Antibody Fv designs against a Turicibacter DUF2642 domain-containing protein

The target, a DUF2642 domain-containing protein from Turicibacter: MTSLGEVQLEGYYDLFVYETLFSVIGATLKIQMSTGSIEGKLIGAKPDHVILESNGNTFFIRIKEIVWIMPVK

The starting Fv, numbered sequentially along each chain: VH: QVQLVQSGAEVKETGESLNISCKVSGNSFNRYYVSWVRQMPGNGLEWMGRISLLFSVINYRPSFQGHVTISADKSTSTAYLQWRSLKASDTAMYYCARDGFILSPGGYLLETIDIWGQGTMVTVSS VL: EIVMTQSPLTLPVTPGAPASISCRSSQSLVNFDGSSLLDWYLQKPGQSPQLLIYLASTRASGVPDRFSGSGSGTDFTLKISRVEAEDVGVYYCMQTRDGYDFGQGTRLEIK

This is the structural model for those sequences.
Amino acid sequence: MTSLGEVQLEGYYDLFVYETLFSVIGATLKIQMSTGSIEGKLIGAKPDHVILESNGNTFFIRIKEIVWIMPVK
Amino acid sequence: QVQLVQSGAEVKETGESLNISCKVSGNSFNRYYVSWVRQMPGNGLEWMGRISLLFSVINYRPSFQGHVTISADKSTSTAYLQWRSLKASDTAMYYCARDGFILSPGGYLLETIDIWGQGTMVTVSS
Amino acid sequence: EIVMTQSPLTLPVTPGAPASISCRSSQSLVNFDGSSLLDWYLQKPGQSPQLLIYLASTRASGVPDRFSGSGSGTDFTLKISRVEAEDVGVYYCMQTRDGYDFGQGTRLEIK
């Protein structure tokens, strides 16, 4: 029975991504997912997802679906 | 314990350049913004802008963009506020401050200004 | 830019009496999760500002419980249940929804 340990380890690495977001709350980001990208203002974060505001819409983006994040102006 | 220590008071003349500093100690420099706030004599507080030290993301209040330059040196944990050409109206107390993070009731990471430097008085005579 | 309006601008208070300071924003400060993005600061004479209240009603670490914040949306209040001499200074509200904008300040004085 090792599936619980694997889940905890994966979530542990996502905490490092979450901690990095502390430095860019309120900034405009480009976020890449496997199926495309979105640009918006980082208006909130939890360990498992971020909240992005883009063109008047609010997006809940799971951190595990993120390939990379690029702060823009 | 996090501290922001600013450079000393400055007495300058109109047209001179100036660089004032804010050294952050006691915490990871890369986990927050450093903001600059102006307080003109006898007046209230005015946010000028901020810099994220990890990514060098800079946000200016529009009225200050082009007038001042905000920068940082990550290796020394120091933020800077710079003028190319001072005006008499730049006479003010300048604070640096940490934009820290807080948790909302829903558990979301949000931002606020939580720790302030001691201030740098800048006097510009014509 | 969000205009923050405080009242009164000067507040003389008898020691031990309650005090109340109002702050109004030109736009709603309600966040996506229902919280209000409004902070309160105190600048004591000759000192740097210090955070008192964040998210409209949460006291910062080390702030006495005689300070309380309330309100949501566009209308906010800071209350001091029993004013002490050390509470003298200028109180500022600040919105955190879109950049930062301070109110003009409320000077609290002991009379």

Every structure and binding effect described here was computed, not measured.

The first candidate carried heavy-chain Tyr33Trp, in CDR-H1. In summary, it was a predicted improvement. Tyrosine had rested against the target's Ser23 and Val24 and hydrogen-bonded to the backbone of Ile25. Tryptophan kept that bond and the Val24 contact, and traded Ser23 for Ala27, while heavy-chain Leu54 also left Ser23. The broader ring may have covered this nonpolar patch better while still offering a hydrogen-bond donor. This candidate became the template.

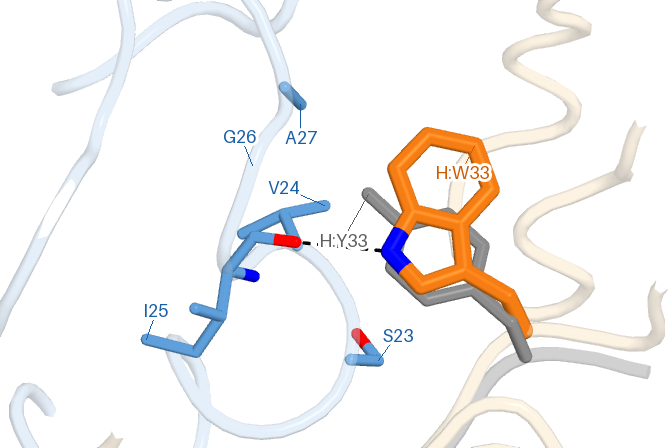
Heavy-chain Tyr33Trp beside target Ser23 to Ala27, with the old side chain gray, the new one orange and target residues blue. Throughout, dashed lines are the polar contacts of just the one model drawn; the text follows the consensus of the predictions, so the two can differ.

With heavy-chain Tyr32Lys and Leu110Gly and light-chain Asp98Asn, the modelled complex appeared far less stable than the template's. No reliable binding position emerged. The original residues had only grazed the target: Tyr32 at Ser23, Leu110 at Ile25, Ile43 and Gly44, and Asp98 at Lys41. Such light contacts did not explain the result, although glycine may have loosened CDR-H3. The template was unchanged.

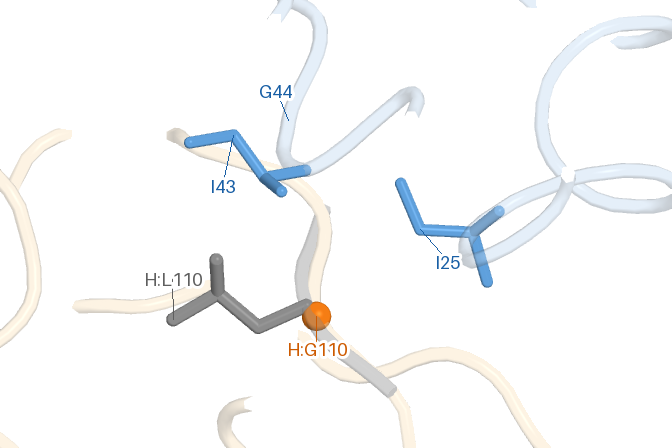
Heavy-chain Leu110Gly near target Ile25, Ile43 and Gly44.

With heavy-chain Phe101His, Leu109Tyr and Glu111Ile, all in CDR-H3, affinity was expected to increase. His101 stayed against the target's Phe22 and added a hydrogen bond to its backbone, which phenylalanine's side chain could not make. Tyr109 kept the Phe22 contact and the backbone-to-backbone bond with Ala45, but lost leucine's packing against Tyr18, Ile25 and Ala45. Ile111 settled against target Ile25, a hydrophobic partner that glutamate had only brushed. Elsewhere, heavy-chain Leu54 reached target Thr20 and light-chain Phe32 left Gly44. No single mutation could be credited, and all three entered the template.

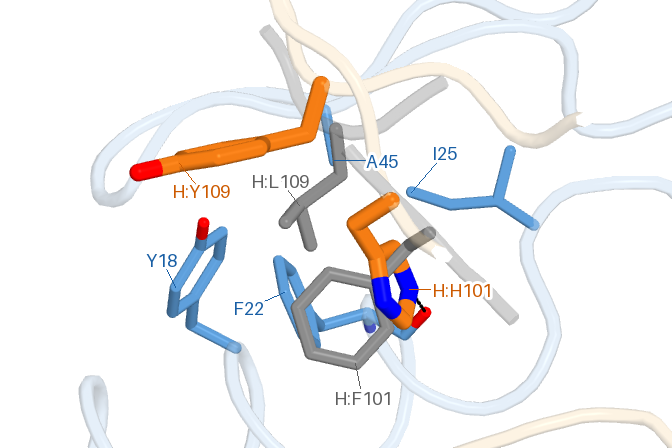
Heavy-chain Leu109Tyr and Phe101His with target Tyr18, Phe22, Ile25 and Ala45.

Heavy-chain Tyr108Trp with light-chain Asp98Glu amounted to a large predicted setback. Tyr108, in CDR-H3, had lain against the target's Ala45, Lys46, His49 and Ile51 and hydrogen-bonded to His49. Asp98, in CDR-L3, had formed a salt bridge with target Lys41. The candidate could not be placed with confidence and was dropped. Tryptophan's bulk and lack of a hydroxyl were plausible causes, but the longer glutamate could also have contributed.

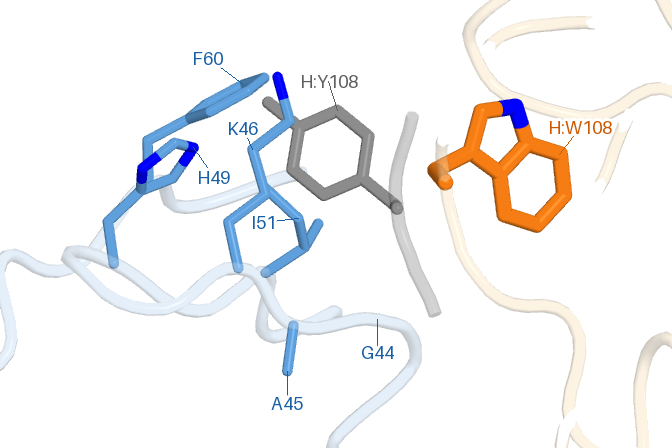
Heavy-chain Tyr108Trp overlaid on the template's pose, near target Ala45, Lys46, His49 and Ile51.

Carrying heavy-chain Tyr109Leu and Leu110Arg, the complex was computed to be less stable than the template's. Leu109 kept the Phe22 contact and Ala45 backbone bond, and added packing against Ala45. Arg110 hydrogen-bonded to the backbone of target Ile43, which leucine had only skimmed. Heavy-chain Tyr108 gained Gly44, while Leu54 lost Thr20. The new bond may not have repaid the cost of placing a charge beside nonpolar residues. Neither mutation was kept.

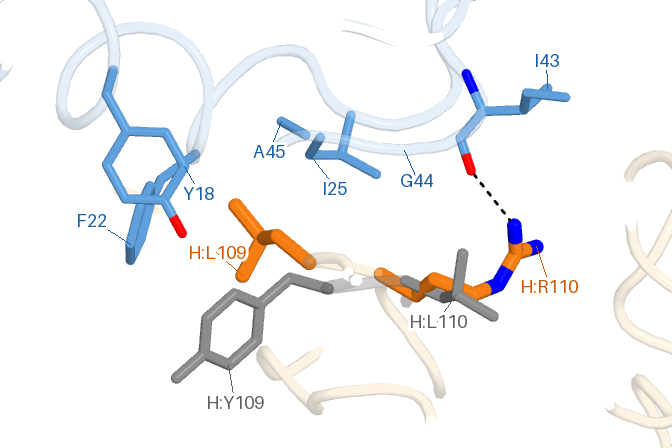
Heavy-chain Tyr109Leu and Leu110Arg with target Phe22, Ile25, Ile43, Gly44 and Ala45.

With heavy-chain Tyr109Leu alone, affinity was predicted to stay about level. Leucine regained its packing against the target's Tyr18, Ile25 and Ala45, and kept the Phe22 contact and backbone bond, with small gains and losses elsewhere. The wider contact brought no clear benefit, so Tyr109 stayed. This pointed to Leu110Arg as the liability in the preceding candidate, and suggested that the earlier gain had come from His101, Ile111 or both.

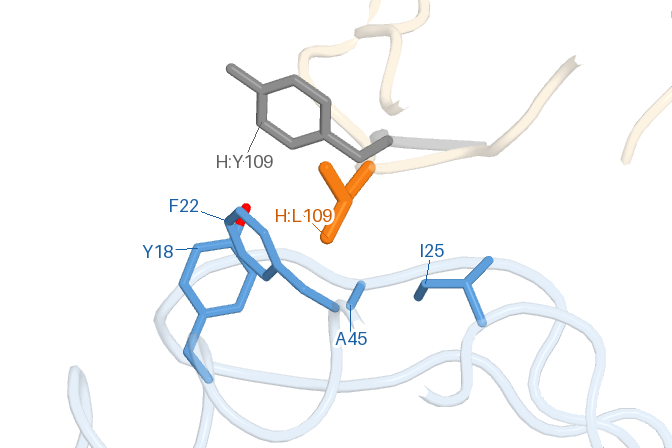
Heavy-chain Tyr109Leu among target Tyr18, Phe22, Ile25 and Ala45.

The prediction for heavy-chain Arg50Leu and Tyr108Pro was a severe setback. Arg50, in CDR-H2, had hydrogen-bonded to the backbone of target Gly26, which a leucine side chain could not do. Proline removed the ring and hydroxyl that Tyr108 had presented around target His49, and would also have constrained the loop. No dependable arrangement of the complex was found. Either mutation could have been responsible, and both were discarded.

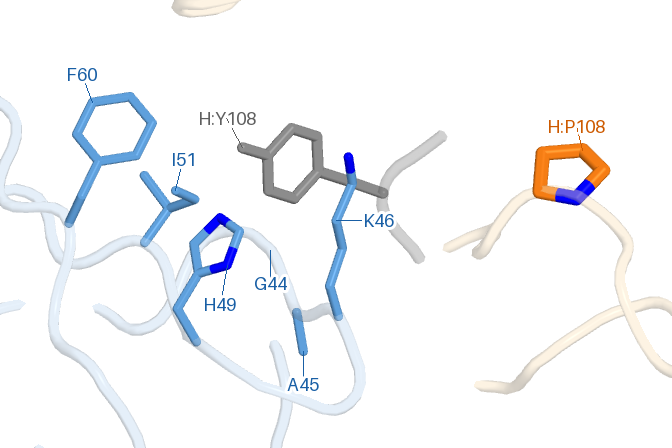
Heavy-chain Tyr108Pro superimposed on the template's pose, near target Ala45, Lys46, His49 and Ile51.

With heavy-chain Ser52Trp, in CDR-H2, the predicted complex looked much less stable than the template's. Serine had made only slight contact with the target's Ser23 and Val24. Tryptophan pressed against both and hydrogen-bonded to the Ser23 backbone, but its neighbours paid for this: heavy-chain Leu54 and Phe55 lost target Thr20, and Val57 lost Pro71. The large ring probably wedged the rest of the loop away. Serine was retained.

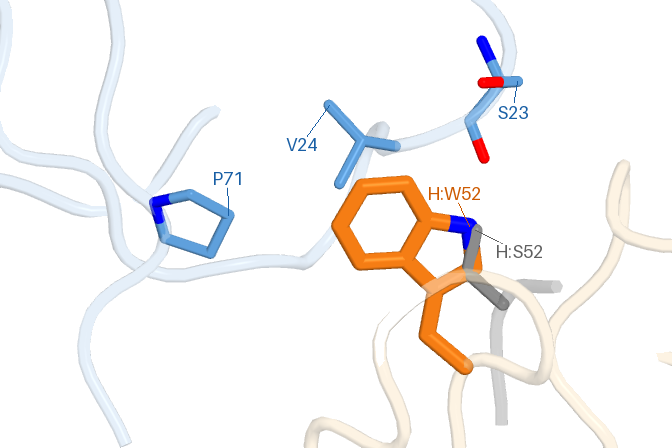
Heavy-chain Ser52Trp beside target Ser23, Val24 and Pro71.

Light-chain Phe32Leu, in CDR-L1, was expected to lower affinity. Phenylalanine had covered the target's strand residues Ile43 and Ile51. Leucine kept Ile51 but exchanged Ile43 for Thr58, while heavy-chain Leu54 lost Thr20 and Phe55 lost Pro71. A flat aromatic ring seemed to span the isoleucines better than a smaller branched side chain, and Phe32 remained in the template.

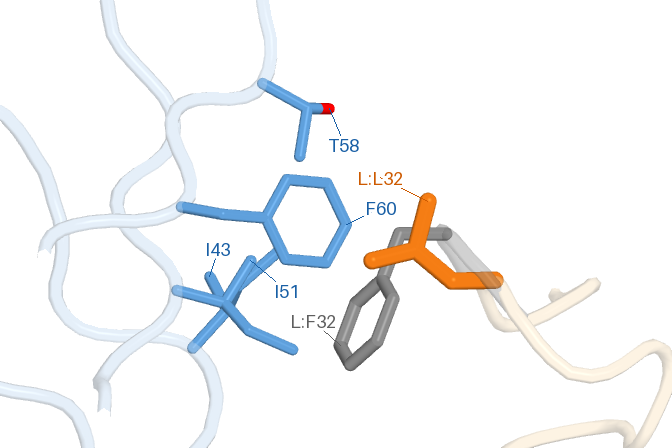
Light-chain Phe32Leu with target Ile43, Ile51, Thr58 and Phe60.

Heavy-chain Gly106Ala with light-chain Phe32Ile and Asp98Asn came out as a predicted setback. Ala106, in CDR-H3, preserved glycine's backbone hydrogen bond to target Lys46. Ile32 touched Ile51, Thr58 and Phe60 but, like leucine, let go of Ile43. Asn98 reduced the salt bridge with Lys41 to a hydrogen bond, and heavy-chain Leu54 lost Thr20. Either light-chain change offered a plausible explanation, though neither was isolated. The template stood.

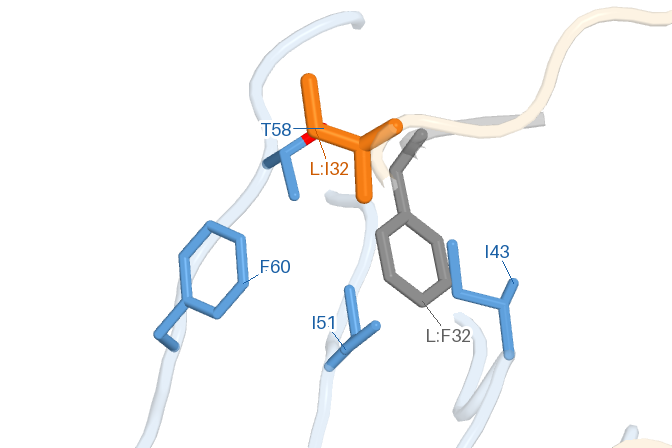
Light-chain Phe32Ile with target Ile43, Ile51, Thr58 and Phe60.

Bearing heavy-chain Ser52Asp, Val57Ala and Leu110Arg, the modelled complex seemed far less stable than the template's. Asp52 remained at the margin of the target's Ser23 and Val24, bringing a charge with no evident partner. Ala57 lost valine's contact with Pro71, presumably because it was too short. Arg110 again bonded to the Ile43 backbone and now also leaned on that residue, yet this did not rescue the combination, which was set aside.

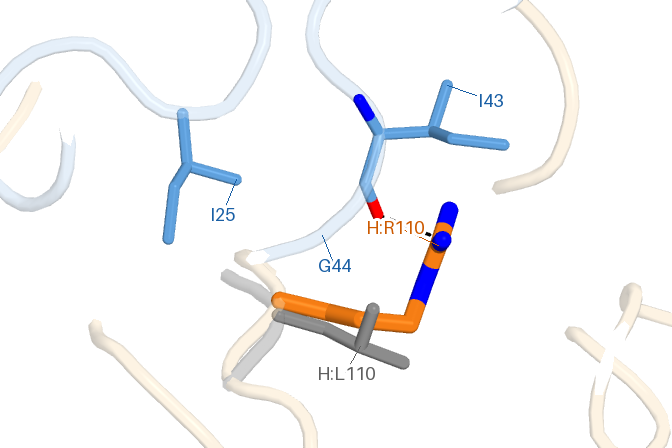
Heavy-chain Leu110Arg near target Ile25, Ile43 and Gly44.

With heavy-chain Trp33Gln and Tyr109Asp, computed affinity hardly moved. Gln33 preserved the bond to the target's Ile25 backbone and the Val24 contact, touching Ser23 in place of Ala27. Asp109 kept the Phe22 contact and Ala45 backbone bond, and added a hydrogen bond to Tyr18. Heavy-chain Arg50 lost its bond to Gly26, Leu54 lost Thr20 and Phe55 lost Pro71. The preserved bonds may explain the tolerance, or a gain may have masked a loss. The template was kept.

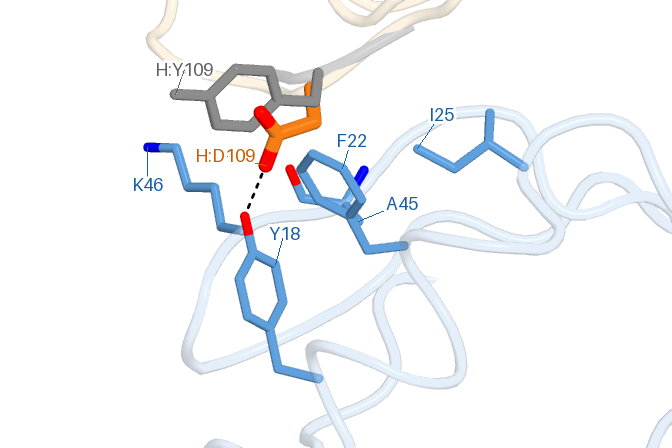
Heavy-chain Tyr109Asp with target Tyr18, Phe22, Ile25, Ala45 and Lys46.

For heavy-chain His101Tyr, Tyr108Asp and Tyr109Asp, the computed result was a major setback. The candidate had no trustworthy placement on the target and was not adopted. His101 had bonded to the Phe22 backbone, and the longer tyrosine might not have reproduced that geometry. Aspartate could hardly replace Tyr108's broad contact from Ala45 to Ile51. Asp109 had just been tolerated in another combination, so suspicion fell on the other mutations or on the adjacent negative charges.

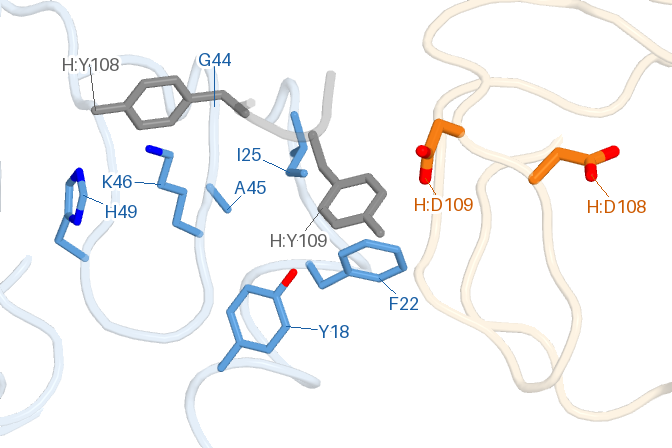
Heavy-chain Tyr108Asp and Tyr109Asp laid onto the template's pose, near target Tyr18, Phe22, Ala45, Lys46 and His49.

Carrying heavy-chain Val57Leu and Gly106His, the complex was predicted to be more stable than the template's. Leu57 kept valine's contact with target Pro71 and extended to Lys73, whose long hydrocarbon stem could suit a nonpolar neighbour. His106 made the same backbone bond to Lys46 as glycine, and heavy-chain Tyr108 lost its packing against Ala45. Leucine's reach was the more visible explanation, but the mutations were not tested separately. Both joined the template.

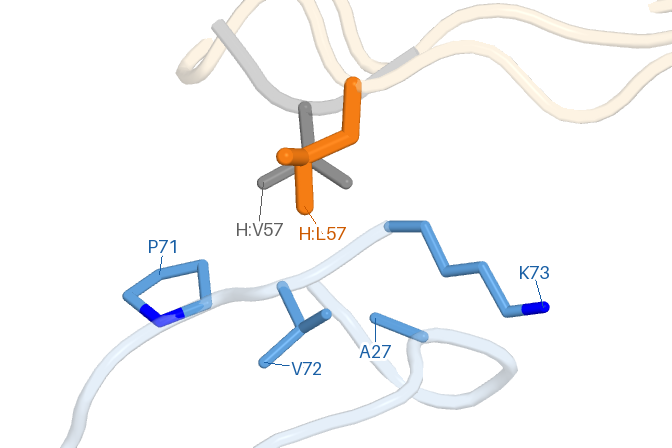
Heavy-chain Val57Leu with target Ala27, Pro71, Val72 and Lys73.

With heavy-chain Tyr32His, Gly107Val and Tyr108Asp, affinity was expected to fall sharply. Tyr32 had only skirted the target's Ser23, and Gly107 its Ala45 and Lys46, whereas Tyr108 had been seated against Lys46, His49 and Ile51 with a hydrogen bond to His49. As with every other replacement of Tyr108, no credible binding position remained. Losing the tyrosine was the likeliest cause, although valine may also have strained the loop. The candidate was dropped.

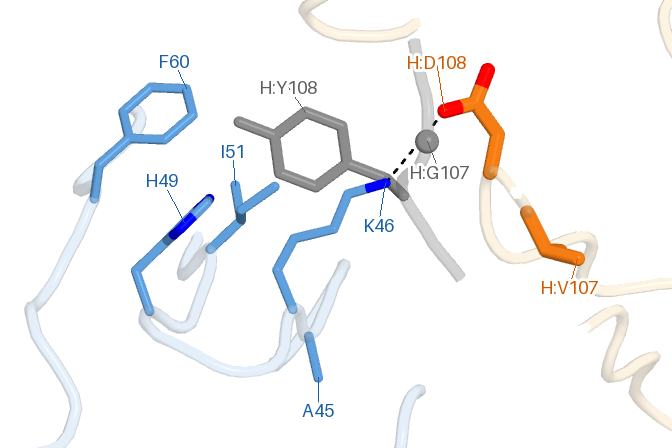
Heavy-chain Gly107Val and Tyr108Asp placed on the template's pose, near target Ala45, Lys46, His49 and Ile51.

The best design overall carried heavy-chain Tyr33Trp, Val57Leu, Phe101His, Gly106His, Leu109Tyr and Glu111Ile. It was predicted to bind far better than the starting Fv, with a confidently modelled interface.

Its sequence: VH: QVQLVQSGAEVKETGESLNISCKVSGNSFNRYWVSWVRQMPGNGLEWMGRISLLFSLINYRPSFQGHVTISADKSTSTAYLQWRSLKASDTAMYYCARDGHILSPHGYYLITIDIWGQGTMVTVSS VL: EIVMTQSPLTLPVTPGAPASISCRSSQSLVNFDGSSLLDWYLQKPGQSPQLLIYLASTRASGVPDRFSGSGSGTDFTLKISRVEAEDVGVYYCMQTRDGYDFGQGTRLEIK

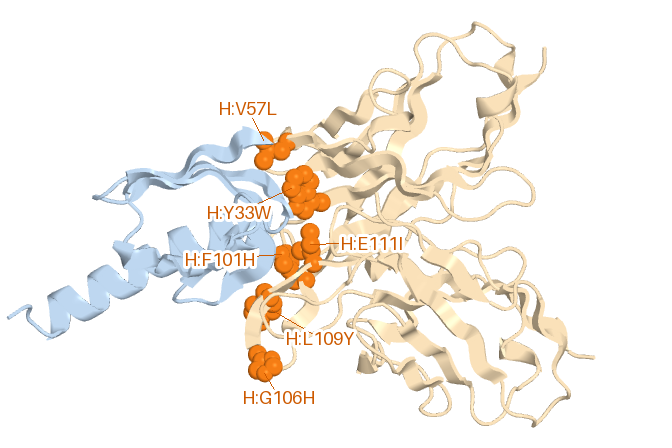
The whole final complex, with the target pale blue, the binder pale orange and side chains that differ from the start as orange spheres.

The predictions favored a binder that hydrogen-bonded to the target's exposed backbone while covering the nonpolar side chains nearby. From target Phe22 to Ala27, that meant heavy-chain Trp33, Arg50 and His101 as donors to Ile25, Gly26 and Phe22, respectively, with hydrophobic Ile111 against Ile25. In CDR-H2, it meant a small Ser52, aromatic Phe55 against Thr20 and Val24, and a leucine at 57 long enough to reach Pro71 and Lys73.

On the target's strands, the predictions favored heavy-chain Tyr108 at Lys46, His49 and Ile51, and aromatic light-chain Phe32 across Ile43 and Ile51. Heavy-chain positions 106 and 109 bonded through their own backbones and accepted varied side chains. Light-chain Arg97 supplied a positive charge for target Glu53 in the final model. The changes to avoid were a bulky residue at heavy-chain 52, arginine at heavy-chain 110, a smaller aliphatic residue at light-chain 32 and replacement of heavy-chain Tyr108, although that tyrosine was only ever changed alongside other residues.